The target is the lysozyme inhibitor LprI N-terminal domain-containing protein from Acinetobacter.

Target sequence: MIYRFTLTLCSIVLSSGLSTQSFAEPSTQKLTQEQYDQCIQTYTDQVNETKHILDEAHSTITAIEQHQAFCSRLDAYQAIARISIENLELNTANMMLMIANNFLDRQKQSIEQSGMTLERFCSIKK

Starting minibinder sequence: MSALLRRLDGRDSWRHALAILDYFREVRARGGRLDDAILRQVRRFIGEEAAAQLLAAFEREERRRR

Structure prediction before any mutation:
Amino acid sequence: MIYRFTLTLCSIVLSSGLSTQSFAEPSTQKLTQEQYDQCIQTYTDQVNETKHILDEAHSTITAIEQHQAFCSRLDAYQAIARISIENLELNTANMMLMIANNFLDRQKQSIEQSGMTLERFCSIKK
Amino acid sequence: MSALLRRLDGRDSWRHALAILDYFREVRARGGRLDDAILRQVRRFIGEEAAAQLLAAFEREERRRR
Repeated sequence: MIYRFTLTLCSIVLSSGLSTQSFAEPSTQKLTQEQYDQCIQTYTDQVNETKHILDEAHSTITAIEQHQAFCSRLDAYQAIARISIENLELNTANMMLMIANNFLDRQKQSIEQSGMTLERFCSIKK
Repeated sequence: MSALLRRLDGRDSWRHALAILDYFREVRARGGRLDDAILRQVRRFIGEEAAAQLLAAFEREERRRR
């Protein structure tokens, strides 16, 4: 029962930054270490769930499945980067930002050579 | 779609190790220590065996510098 409320915290905290009614730092979303760790765990699990599709050679995985898994992984790294840069004082945040940016920068460079953006590429499915 | 997917390198395995190794070097350059929370998250991303191998390689590198 209680852990269900903590699992939804990442989405509420990220989307409810405006609900603080403070104008001092609208772009900053400060978390406790415990909240940050929970969010990072959720997004890490999301990345790891895509490994069997993206990180292994497969003749049976369709292009649609690969596209969905890639965009799910992209979403997770974008969330990791956002909460990490807003909370750089917390433990692991610098490491997680470095990992997330390494992935994001590589994909961004590759897709820009084709005249496409990651946002357009991942909006096609939904 | 397939052509774009092939141009994108969505795989993480060896590239995570390189990023993590760069992070380890940065921590040590600042005089810091690799604490348990850092090592636990590394194991979560790359697995226990790869994490142990990476840490051992980093520690061997550090000893040779001395």

All structures here are computed, and every outcome is a prediction drawn from the modelled interface rather than a measurement.

## Variant 1: positions 41 and 45

Carrying p.Gln41Met + p.Phe45Ile, the binder is predicted to interact more weakly than the parent sequence, here the starting design. In the parent's helix 3, Gln41 hydrogen-bonds to target Thr44, while Phe45 lies against target Thr44, Val47, Tyr77 and Met96. Losing an amide and an aromatic ring could undermine both contributions, but the variant cannot be placed reliably on the target.

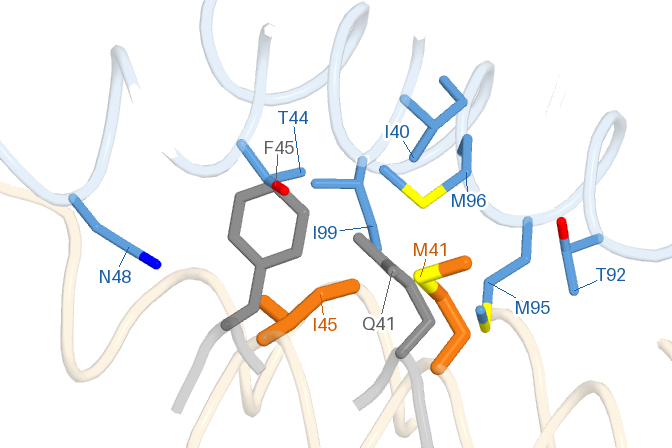
Substitutions p.Gln41Met + p.Phe45Ile near target Thr44, Met95 and Met96, with old side chains gray, new ones orange and target residues blue. Throughout, dashed lines are the polar contacts of just the one model drawn; the text goes by what most predictions agree on, which may be fewer bonds.

## Variant 2: positions 14 and 19

Put simply, p.Trp14Arg + p.Ala19Val makes the modelled binder stick much more tightly. In helix 2, Ala19 touches only target Asn102, whereas Val19 also reaches Met98 and Ile99. Neither residue at binder position 14 makes a steady contact. Better filling of a hydrophobic patch by valine is the likely explanation, although it is not tested alone. Both substitutions enter the parent sequence.

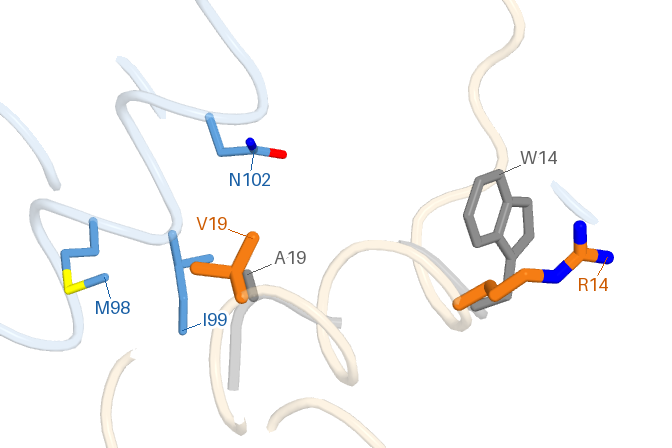
Substitutions p.Trp14Arg + p.Ala19Val, with target Met98, Ile99 and Asn102.

## Variant 3: positions 12, 41 and 45

The p.Asp12Ser + p.Gln41Arg + p.Phe45Glu form is predicted to grip far less tightly. In helix 2, Ser12 loses the aspartate's salt bridge to target Arg73 and hydrogen bond to Tyr77. Binder Arg41 gives up the hydrogen bond to target Thr44, and Glu45 retains only target Met96. A carboxylate probably suits this largely nonpolar site poorly.

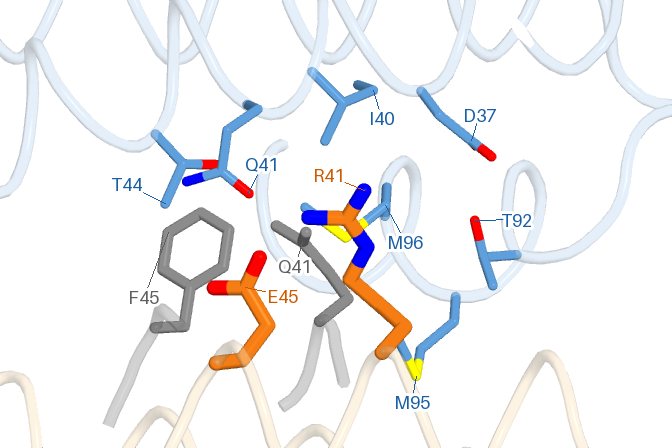
Substitutions p.Gln41Arg + p.Phe45Glu, with target Ile40, Thr44, Met95 and Met96.

## Variant 4: positions 12, 16 and 45

The predicted consequence of p.Asp12Ser + p.His16Phe + p.Phe45Lys is greatly weakened binding. No dependable binding mode emerges. The binder loses the charge of Asp12, the His16 group that hydrogen-bonds to target Tyr77, and the Phe45 ring. Any of these could be responsible.

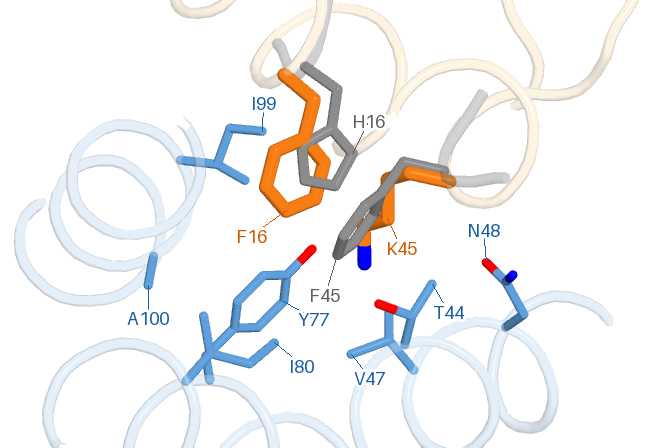
Substitutions p.His16Phe + p.Phe45Lys laid onto the parent's pose, with target Val47, Tyr77, Ile80 and Ile99.

## Variant 5: positions 7 and 8

With p.Arg7Asn + p.Leu8His, the binder's computed hold is essentially unchanged. In helix 1, Leu8 contacts target Phe70, Gln107, Ile111 and Phe121, whereas His8 meets Leu54 instead. Binder position 7 stays marginal. Binder Leu4 and Leu5 pick up target Ile111 and Phe70, respectively, which may compensate. The parent is retained.

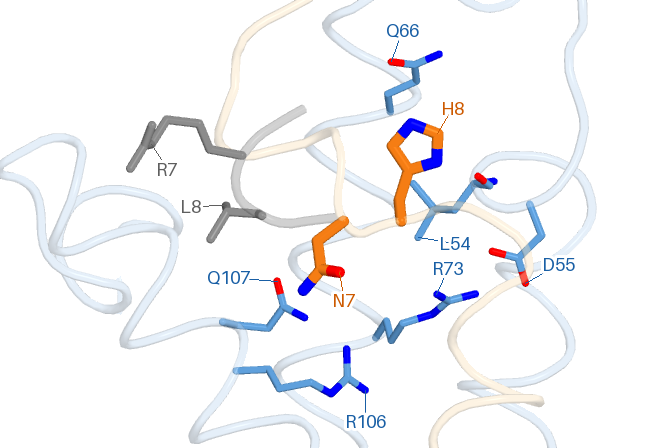
Substitutions p.Arg7Asn + p.Leu8His, with the old binder laid onto the new pose near target Leu54, Arg106 and Gln107.

## Variant 6: positions 2 and 12

Carrying p.Ser2Thr + p.Asp12Glu, the binder forms a predicted interaction that roughly matches the parent's. Binder position 2 loses only a faint contact. Glu12 trades target Arg73 and Tyr77 for Phe103 and a salt bridge to Arg106, suggesting that either arginine can partner an acid here. Neither substitution is kept.

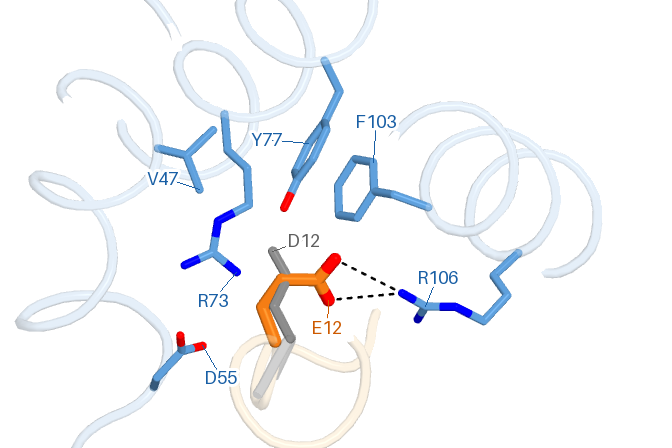
Substitution p.Asp12Glu, with target Arg73, Tyr77, Phe103 and Arg106.

## Variant 7: positions 9, 26 and 53

Put simply, p.Asp9Ala + p.Glu26Met + p.Gln53Glu makes the modelled binder stick more tightly. In helix 1, Asp9 only grazes target Gln107, while Ala9 rests against Leu54. In helix 2, Met26 keeps the glutamate's contact with target Met98, and binder position 53 stays off the interface. Replacing charges beside nonpolar target residues plausibly helps. All the substitutions are carried forward.

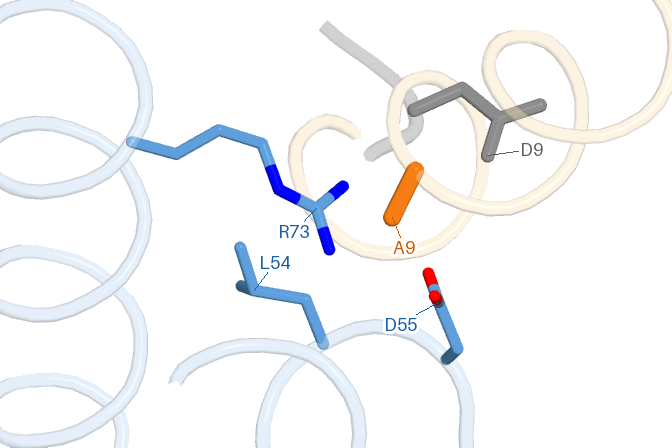
Substitution p.Asp9Ala, with target Leu54, Asp55 and Arg73.

## Variant 8: positions 8 and 23

The p.Leu8Met + p.Tyr23Trp form is predicted to grip far less tightly. Binder Met8 keeps target Phe70 and adds Ile111. In helix 2, Trp23 retains target Met95 and Met98 and hydrogen-bonds to Asn94, which the tyrosine merely touches. Binder Ile38 loses target Thr92, but the contacts do not explain so large a decline.

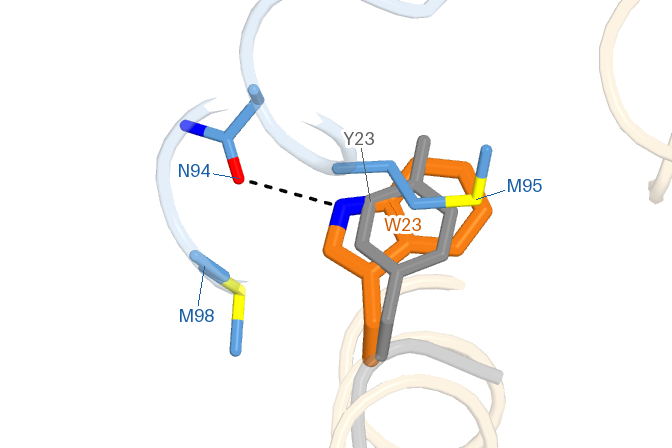
Substitution p.Tyr23Trp, with target Asn94, Met95 and Met98.

## Variant 9: positions 6, 35 and 38

The predicted consequence of p.Arg6Gln + p.Asp35Asn + p.Ile38Gln is greatly weakened binding. Binder position 6 loses only glancing contacts, and Asn35 preserves the loop's hydrogen bond to target Asn91. In helix 3, Gln38 meets target Thr92 and Met95 as isoleucine does. The partners offer little explanation, though a polar amide may suit Met95 less well.

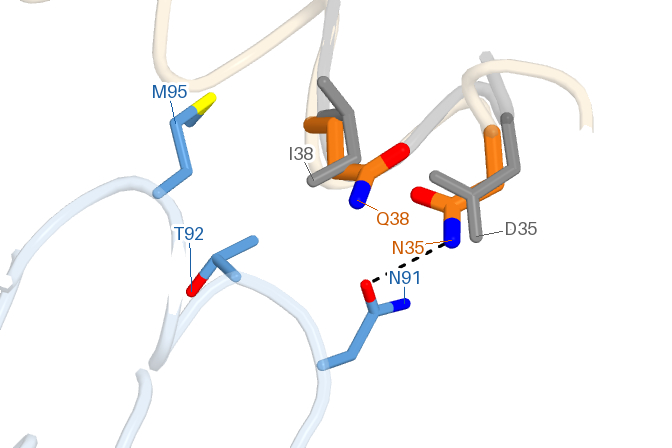
Substitutions p.Asp35Asn + p.Ile38Gln, with target Asn91, Thr92 and Met95.

## Variant 10: positions 8 and 15

With p.Leu8Phe + p.Arg15Leu, the computed hold loosens. Binder Phe8 exchanges target Phe70 and Gln107 for Ser110 and Ile111, perhaps because the ring fits the leucine's site poorly. In helix 2, Leu15 still touches target Arg106 and removes a like-charge pairing, but any benefit is outweighed.

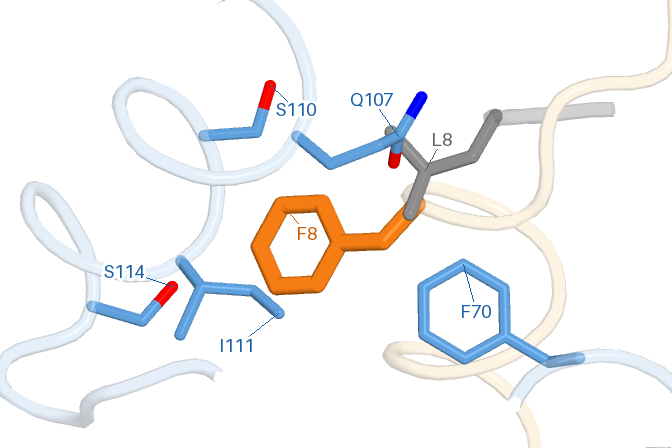
Substitution p.Leu8Phe, with target Phe70, Gln107, Ser110 and Ile111.

## Variant 11: positions 1, 12 and 45

Carrying p.Met1Val + p.Asp12Gln + p.Phe45Ser, the binder is predicted to interact far more weakly than the parent. Its placement is uncertain. In the parent, Met1 touches target Phe121 and Asp12 now pairs with target Arg106. Glutamine cannot form that salt bridge, and serine probably leaves the Phe45 site underfilled.

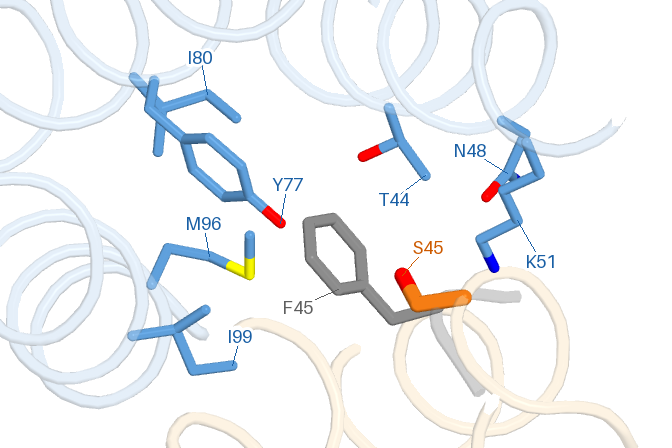
Substitution p.Phe45Ser laid onto the parent's pose, with target Tyr77, Ile80, Met96 and Ile99.

## Variant 12: positions 12, 19 and 45

Put simply, p.Asp12Ser + p.Val19Ala + p.Phe45Ile makes the modelled binder stick much less tightly. The model settles on no reliable arrangement. The likely costs are the lost acid near target Arg106 and smaller side chains on both sides of target Ile99's contact surface, which binder Val19 and Phe45 share.

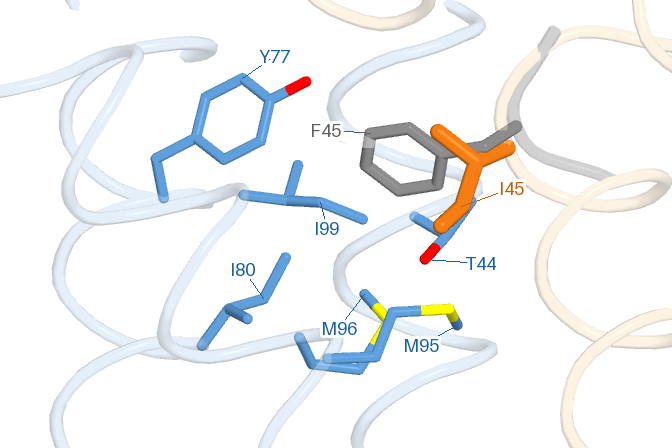
Substitution p.Phe45Ile, with target Tyr77, Ile80, Met96 and Ile99.

## Variant 13: positions 41 and 44

The p.Gln41Arg + p.Arg44Lys form is predicted to grip less tightly. Binder Arg41 still meets target Met95 and Met96, but hydrogen-bonds to the target's Gln41 instead of Thr44. Binder Lys44 keeps the backbone hydrogen bond to target Asn48 but no longer touches Thr44. Disengagement from this threonine may explain the decline.

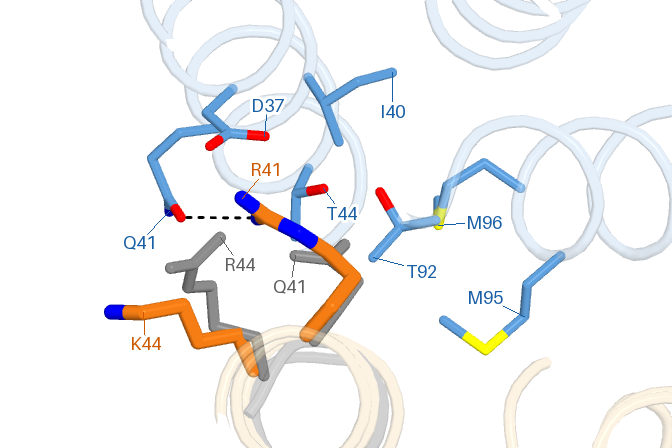
Substitutions p.Gln41Arg + p.Arg44Lys, with target Ile40, Gln41, Thr44 and Met96.

## Variant 14: positions 41, 44 and 45

The predicted consequence of p.Gln41Glu + p.Arg44Asn + p.Phe45Tyr is greatly weakened binding. The modelled complex is too uncertain to assign contacts. All these binder positions meet target Thr44 in the parent. Tyrosine preserves the ring but may bury a hydroxyl among nonpolar groups, and glutamate may put a charge beside target Met95 and Met96.

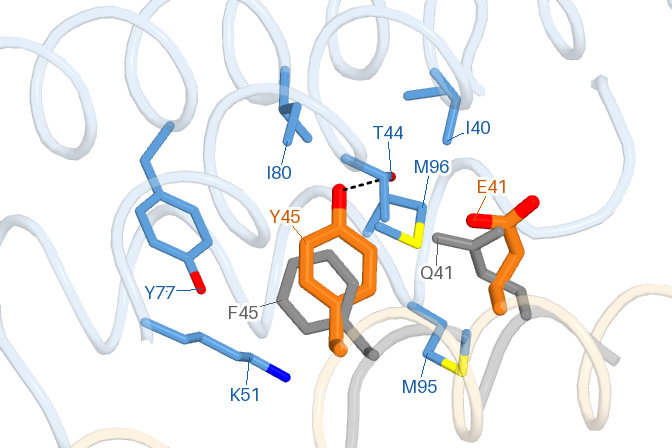
Substitutions p.Gln41Glu + p.Phe45Tyr, with target Thr44, Tyr77, Met95 and Met96.

## Variant 15: positions 12, 19 and 35

With p.Asp12Glu + p.Val19Phe + p.Asp35Phe, the computed hold loosens sharply. No trustworthy pose is obtained. Since variant 6 tolerates Glu12, the binder's new rings are likelier causes: Phe19 may crowd target Met98, Ile99 and Asn102, and the Phe35 side chain cannot hydrogen-bond to target Asn91.

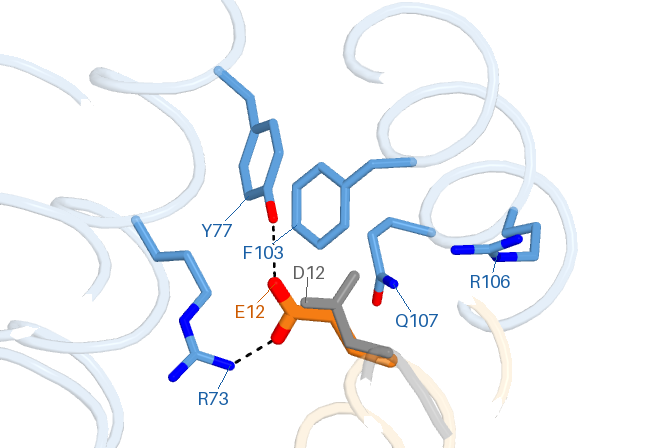
Substitution p.Asp12Glu, with target Arg73, Tyr77, Phe103 and Arg106.

## Variant 16: positions 11, 13 and 16

Carrying p.Arg11Pro + p.Ser13Thr + p.His16Asp, the binder is predicted to interact more strongly than the parent. Binder Asp16 keeps the histidine's contacts with target Tyr77 and Ile99 and adds a salt bridge to Arg106, while binder Asp12 regains target Arg73. Pro11, in the binder's loop, makes no steady contact, and Thr13 only brushes target Lys51 and Asp55. Better charge complementarity probably contributes, and the whole set enters the parent sequence.

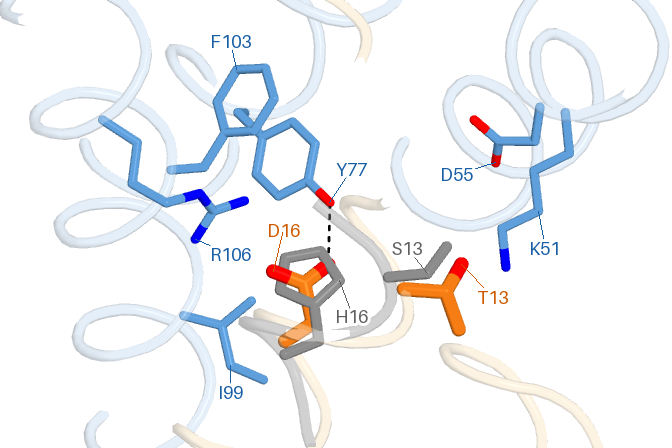
Substitutions p.Ser13Thr + p.His16Asp, with target Lys51, Asp55, Tyr77 and Arg106.

## Variant 17: positions 4, 7 and 22

Put simply, p.Leu4Lys + p.Arg7Phe + p.Asp22Asn leaves the modelled binder sticking about as before. Binder Lys4 loses the leucine's contact with target Phe121, positions 7 and 22 shed faint contacts, and Leu5 leaves target Gln66, His67 and Phe70. The start of helix 1 therefore appears to contribute little. The parent is retained.

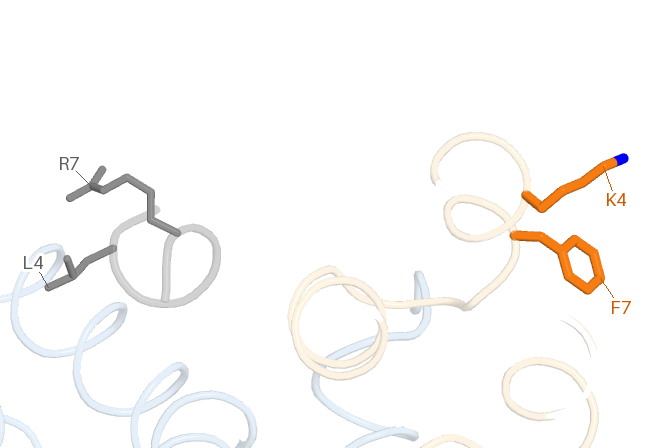
Substitutions p.Leu4Lys + p.Arg7Phe, with the old binder laid onto the new pose and no target residue close enough to draw.

## Final design and target preferences

The best design is variant 16, which includes the substitutions of variants 2 and 7. It has a confidently modelled interface and much stronger predicted binding than the starting design.

Final sequence: MSALLRRLAGPDTRRDALVILDYFRMVRARGGRLDDAILRQVRRFIGEEAAAELLAAFEREERRRR

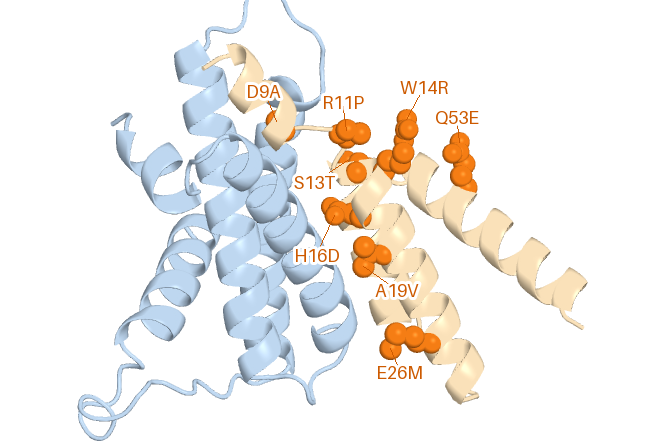
The final complex, with the target pale blue, the binder pale orange and side chains that differ from the start as orange spheres.

The predictions favor an interface carried by binder helices 2 and 3, although no substitution is tested alone. Binder Phe45 covers a largely hydrophobic site that includes target Val47, Tyr77, Ile80, Met96 and Ile99, and every variant replacing it fares worse. Around target Met95, Met98 and Ile99, the favored binder residues are a compact valine at 19, tyrosine at 23, isoleucine at 38 and possibly methionine at 26.

Acids at binder positions 12 and 16 suit target Arg73 and Arg106, and Gln41 supplies a hydrogen bond to target Thr44. Helix 1 is more permissive, with alanine at 9 apparently suiting target Leu54. The predictions argue against replacing binder Phe45 or Gln41, neutralizing position 12, making position 38 polar, or enlarging the side chains at 19 and 23.